The target was a UPF0033 domain-containing protein from Sphingomonadaceae, possibly a single domain of the full protein. Its binding site was mostly helical, with exposed tryptophan and leucine side chains bordered by several arginines.

Target sequence: MSGSPLLVDARGMRCPWPVLRVARAARQAGAGVTIHVVADDPAAPGELARLVAANGWSISPADTAIGRGSAITVPPRD

The starting design was an 81-residue minibinder: SPRIFRAVADEAGRIITSLMKANLESAEEVIRGKRQVLKLMRDNLDMGSPAAQDLLEDVEAGFDLAMDLFRIRRAAKAANQ

A model of the two together, with the target as the first chain:
């Protein structure tokens, strides 16, 4: 893969902050980025699903550098 | 103060979440919410501090997302009449 995924450590954060940190990271890095996010607020999966659906991104479970979390992919341009 | 910072962040989060979930009538509701949160931060936090600046970046991303969701819903509504 091109470069390491961007890590968003959202442990200890309540919604909406995990989702906003992911949105911020995606905006800064641009198309084609993979973001690993780890969050422990039970509401975070639903909010992350809303984010990826709104933008046409994808989300899947993933093992990240800091534990089990999610990988969010911003598709390449086109 | 850590307690005040947390209270401001919690209120900002509630406002942003409400805007992301609502079927808004106009973009003015997002703009008004953003103005309200920025005033809350200015009135209660040291905006020169790294923590307040980091929160501000999150807040800005949140209002950008709320605006994007509003525009998507507005476009979908227009297409469906």
């Amino acid at each position: 893969m091109s470069g390491s995924p961007l890590l968003v450590d959202a442990r200890g954060m309540r919604c909406p902050w995990p989702v906003l940190r992911v949105a911020r990271a995606a905006r800064q890095a641009g198309a084609g980025v993979t973001i690993h996010v780890v969050a422990d607020d039970p509401a975070a999966p639903g909010e992350l699903a809303r984010l990826v659906a709104a933008n046409g991104w994808s989300i899947s479970p993933a093992d990240t550098a800091i534990g089990r979390g999610s990988a969010i992919t911003v598709p390449p341009r086109d | 103060s850590p307690r005040i910072f947390r209270a401001v962040a919690d209120e900002a989060g509630r406002i942003i979440t409400s805007l992301m979930k609502a079927n808004l009538e106009s973009a003015e509701e997002v703009i008004r919410g953003k103005r309200q949160v920025l005033k809350l931060m200015r009135d209660n936090l040291d905006m020169g501090s790294p923590a307040a600046q980091d929160l501000l970046e999150d807040v800005e991303a949140g209002f950008d997302l709320a605006m994007d969701l509003f525009r998507i819903r507005r476009a979908a509504k227009a297409a469906n009449q």

All structures and outcomes here were computed rather than measured, so every effect on binding should be read as a prediction.

The binder faced the target with helices 1 and 3. Its nonpolar residues met target W17, L20, L51 and A54, while acidic residues along helix 3 paired with target R21, R24 and R27. Each design below made one change to the parent sequence, meaning the best sequence up to that point, and was compared with it.

## Design 1: Q53->K

Binder Q53, on helix 3, had no lasting contact with the target. Predicted binding after Q53->K was reduced, and the parent sequence was kept.

The lysine found no steady partner either. Elsewhere, binder D68 gained a salt bridge with target R27, and binder D54 lost one with target R21. Extra positive charge may be unwelcome near an arginine-rich surface, but the contacts did not clearly explain the result.

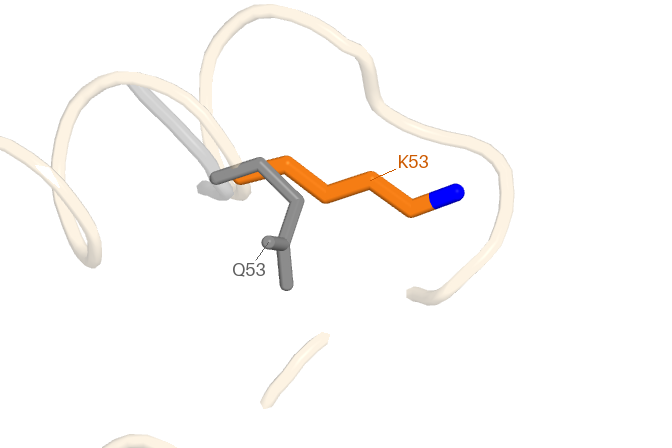
Binder change Q53->K, with the old side chain in gray and the new one in orange; target residues, blue in the close-ups, are too distant to appear here. The close-ups each come from a single predicted structure, whose polar contacts are dashed; the text follows the consensus of the predictions, so the two can differ.

## Design 2: A12->W

Binder A12, on helix 1, rested against target W17. When A12->W was introduced into the parent sequence, modelled binding declined, so alanine stayed.

The tryptophan reached target W17 and L20, and binder M20 and L65 picked up target P16 and V19, respectively. However, binder L55 and D58 both lost their packing against W17, and binder D54 lost its salt bridge with target R21. The large ring probably made its own contacts at the expense of those from helix 3.

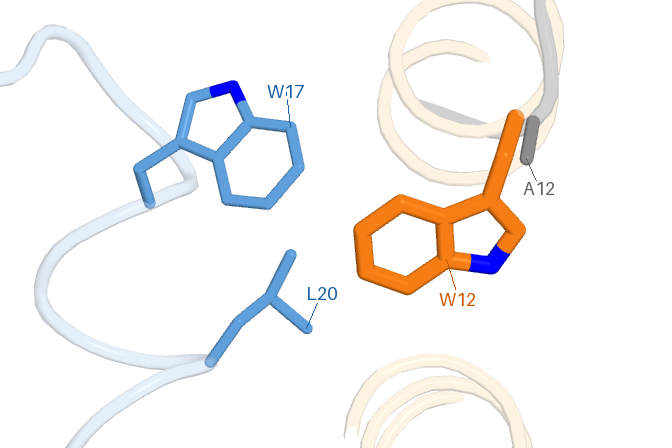
Binder change A12->W beside target W17 and L20, with the old binder laid onto the new pose.

## Design 3: G62->I

Binder G62, on helix 3, only grazed target L20. With G62->I, predicted affinity was greatly diminished versus the parent sequence, and the change was dropped.

The binder could no longer be placed reliably on the target, leaving no new contacts to interpret. Glycine has only a hydrogen for a side chain, and a branched isoleucine probably did not fit in the same space.

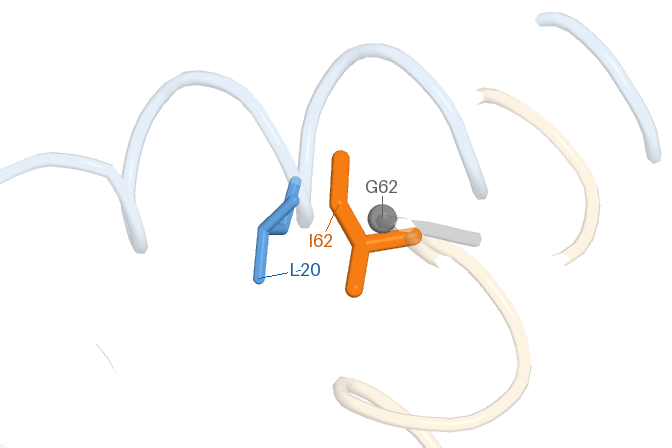
Binder change G62->I, shown with target L20.

## Design 4: A61->L

Binder A61, on helix 3, lay against target R24. The computed outcome for A61->L, compared with the parent sequence, was a loss, and alanine was retained.

Leucine kept the contact with R24 and extended to target A23 and R27, while binder D54 lost its salt bridge with R24. The added bulk may have disturbed how that arginine sat against helix 3. Touching more of the target did not amount to a better fit.

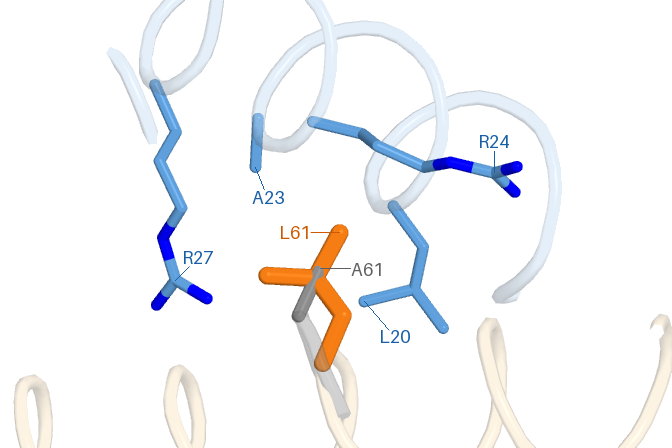
Binder change A61->L among target L20, A23, R24 and R27.

## Design 5: E57->D

Binder E57, on helix 3, packed against target R24 and formed a salt bridge with it. E57->D rendered the binder neither more nor less potent in the prediction, so the parent sequence stood.

The shorter aspartate still touched R24 but lost the salt bridge. Binder D54 and D58 also paired with that arginine, which may have made this one dispensable.

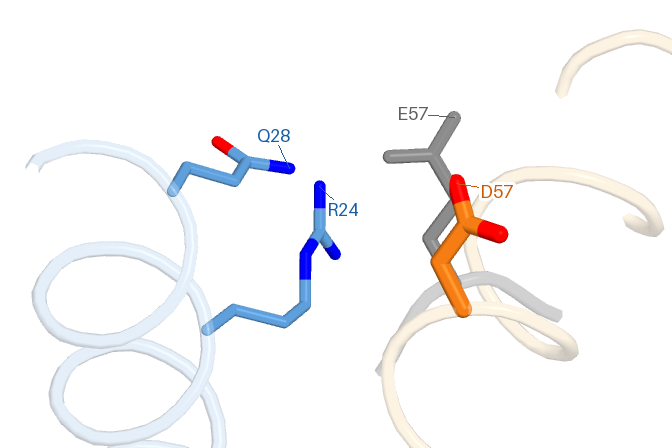
Binder change E57->D, shown with target R24 and Q28.

## Design 6: D58->Y

Binder D58, on helix 3, lay against target W17 and R21 and formed salt bridges with R21 and R24. When D58->Y was applied, expected binding stayed about flat, and the change was not adopted.

Tyrosine spread across target W17, L20, R21 and R24 and hydrogen-bonded to both arginines. Binder L69 also gained packing against target R50, while binder D54 lost its salt bridge with R21. Broader packing and hydrogen bonds apparently made up for the missing charge pairs.

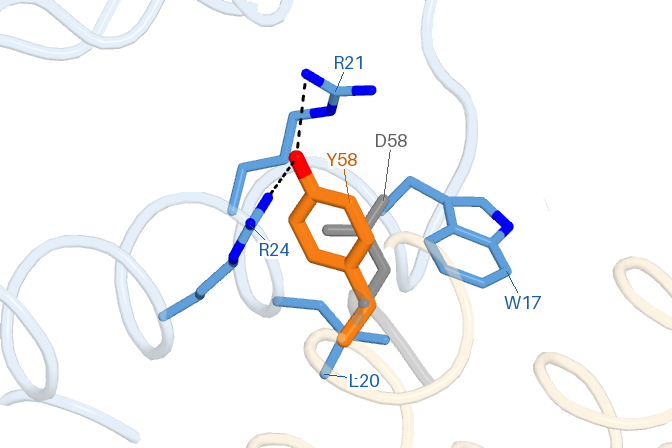
Binder change D58->Y among target W17, L20, R21 and R24.

## Design 7: K21->N

Binder K21, on helix 1, formed a salt bridge with target E47 but also sat near the positive charge of target R50. Predicted binding after K21->N was improved, and this design became the parent sequence.

Asparagine gave up the salt bridge and hydrogen-bonded to R50. On helix 3, binder A61 gained contact with target A23, and binder L65 with target V19. Relief from the repulsion with R50 was probably worth more than the pairing with E47.

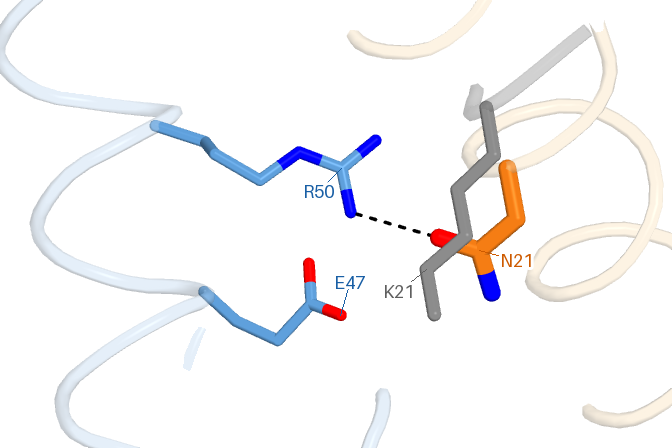
Binder change K21->N beside target E47 and R50.

## Design 8: I16->G

Binder I16, on helix 1, was seated against target L20. When I16->G was introduced into the parent sequence, modelled binding declined sharply, so isoleucine stayed.

No trustworthy arrangement of the complex emerged. Removing the side chain likely left a gap in the hydrophobic interface, and the flexibility of glycine may also have weakened the helix.

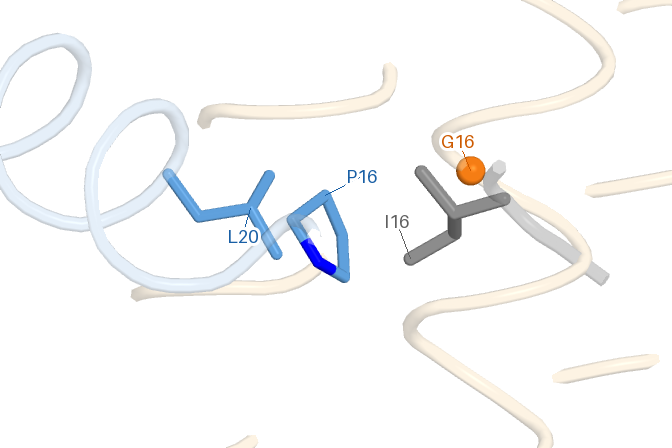
Binder change I16->G, shown with target P16 and L20.

## Design 9: A9->K

Binder A9, on helix 1, made only glancing contact with target W17. With A9->K, predicted affinity improved over the parent sequence, and the change was carried forward alongside N21.

Lysine packed against W17. Its long hydrocarbon stem can lie along an indole ring, and its charged tip can interact favorably with an aromatic face. Either could have contributed, though only the packing was evident in the model.

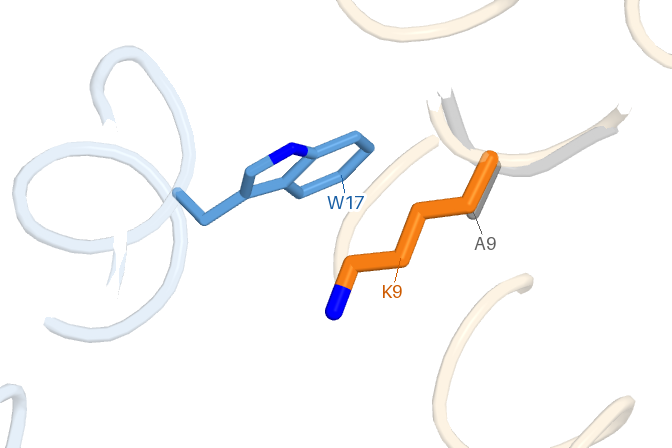
Binder change A9->K beside target W17.

## Design 10: I72->N

Binder I72, on helix 3, leaned on target A54. The computed outcome for I72->N, relative to the parent sequence, was a wash, and isoleucine was kept.

Asparagine hydrogen-bonded to the backbone of A54. At this end of the interface, a polar contact seemed able to stand in for a small hydrophobic one.

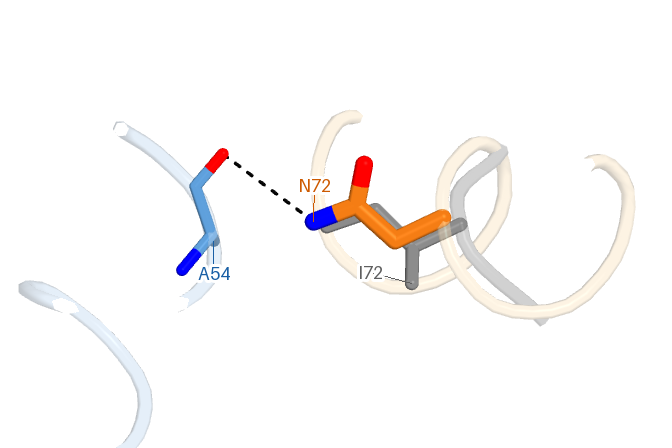
Binder change I72->N, shown with target A54.

## Design 11: L69->Y

Binder L69, on helix 3, just brushed target R50 and A54. L69->Y rendered the binder more potent in the prediction, and Y69 joined K9 and N21 in the parent sequence.

Tyrosine packed against both R50 and A54 and hydrogen-bonded to the backbone of target L51, although binder A61 lost its contact with target A23. The longer side chain probably spanned a gap that leucine could not, offering a ring for packing and a hydroxyl for the backbone.

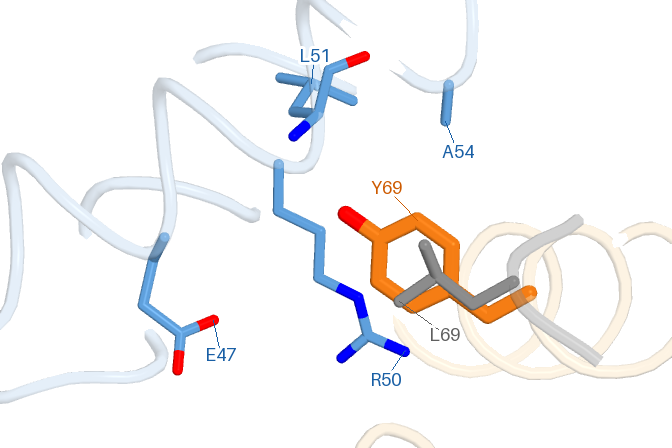
Binder change L69->Y among target E47, R50, L51 and A54.

## Design 12: D54->N

Binder D54, on helix 3, formed salt bridges with target R21 and R24, plus a backbone hydrogen bond to R24. When D54->N was applied, expected binding stayed level, and the parent sequence remained as it was.

Asparagine lost the salt bridges, kept the backbone bond and added a hydrogen bond to R24. A neutral polar group may have sufficed because binder E57 and D58 still supplied negative charge nearby.

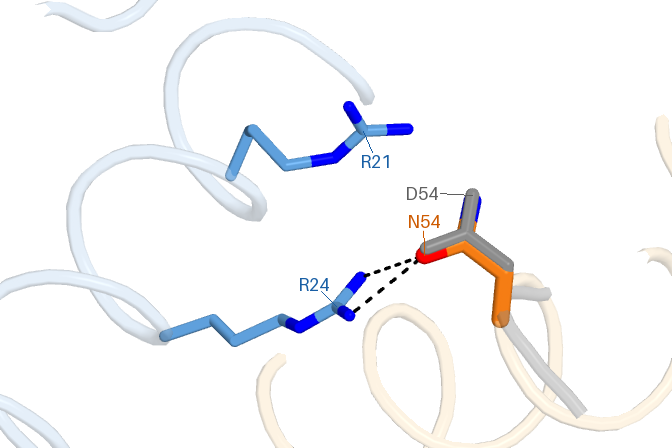
Binder change D54->N beside target R21 and R24.

## Design 13: N21->E

Binder N21, on helix 1, hydrogen-bonded to target R50. Predicted binding after N21->E was essentially unchanged, so asparagine stayed.

Glutamate lost that bond and sat near the like charge of target E47, and the contacts did not explain why this cost so little. Since asparagine and glutamate fared alike, the earlier gain here more plausibly came from removing lysine than from adding a particular hydrogen bond.

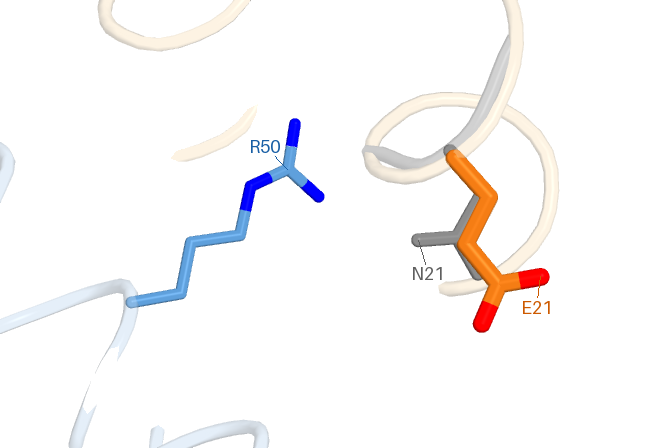
Binder change N21->E, shown with target R50.

## Design 14: D68->L

Binder D68, on helix 3, had no consistent partner on the target. When D68->L was introduced into the parent sequence, modelled binding held steady, and the change was left out.

Leucine only skimmed target A54 and N55. Binder A61 regained target A23, while binder V59 lost a contact with target W17. The position was probably too peripheral for a hydrophobic side chain to bury much surface.

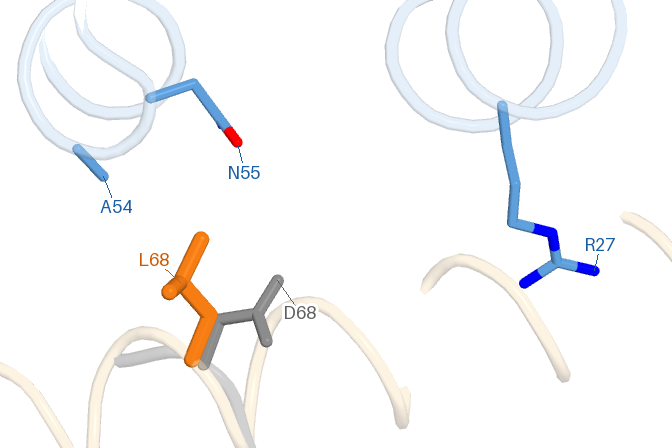
Binder change D68->L, shown with target R27, A54 and N55.

## Design 15: T17->I

Binder T17, on helix 1, was in faint contact with target P16. With T17->I, predicted affinity was about that of the parent sequence, which kept its threonine.

Isoleucine packed against target C15 and P16. This extra contact may have been too shallow to matter.

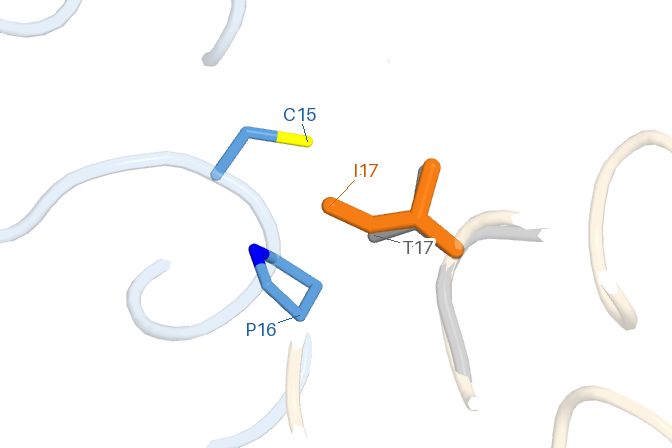
Binder change T17->I beside target C15 and P16.

## Design 16: G13->V

Binder G13, on helix 1, lightly touched target P16 and W17. The computed outcome for G13->V, set against the parent sequence, was a loss, and glycine was retained.

Valine packed against both residues, and binder A61 gained target A23. However, binder I16 lost its packing with target L20, and binder L55 and V59 lost theirs with W17. As with A12->W, added bulk on this stretch of helix 1 seemed to pry apart contacts elsewhere.

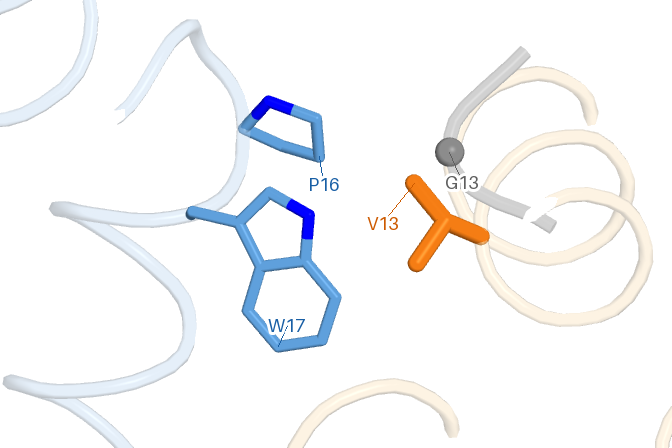
Binder change G13->V beside target P16 and W17.

## The resulting binder

The best design overall combined A9->K, K21->N and L69->Y, and its predicted binding was far better than that of the starting design.

Final sequence: SPRIFRAVKDEAGRIITSLMNANLESAEEVIRGKRQVLKLMRDNLDMGSPAAQDLLEDVEAGFDLAMDYFRIRRAAKAANQ

Its interface was modelled with confidence, although binder R73 sat near the like charge of target R50.

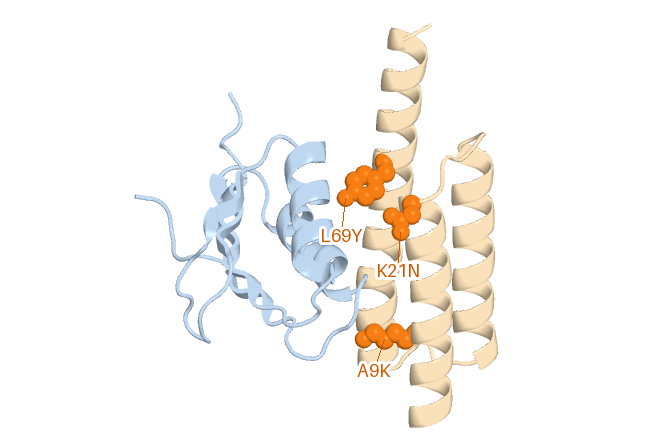
The whole final complex, with the target in pale blue, the binder in pale orange and the side chains that differ from the start as orange spheres.

## What this target wants from a binder

The predictions favored a closely fitted hydrophobic center. Binder I16 covered target L20, binder L65 met target L51, and binder K9, L55, D58 and V59 gathered around target W17. Longer side chains helped at binder position 9, where lysine reached W17, and at position 69, where tyrosine combined packing with a hydrogen bond to the target backbone.

Around that center, binder D54, E57, D58 and D64 supplied negative charge for target R21, R24 and R27. Single changes at binder positions 54, 57 and 58 were tolerated, but each replacement could still form hydrogen bonds, and removing several acids together was not tested. Near target R50, the predictions favored asparagine or glutamate over lysine at binder position 21. Binder positions 17, 68 and 72 each accepted a switch in polarity with little effect.

The changes to avoid were a lysine at binder position 53, removal of the I16 side chain, and added bulk at binder A12, G13, A61 or G62, with the largest predicted losses at I16 and G62. Where these alanines and glycines faced target P16, W17, L20 and R24, the predictions favored keeping them small.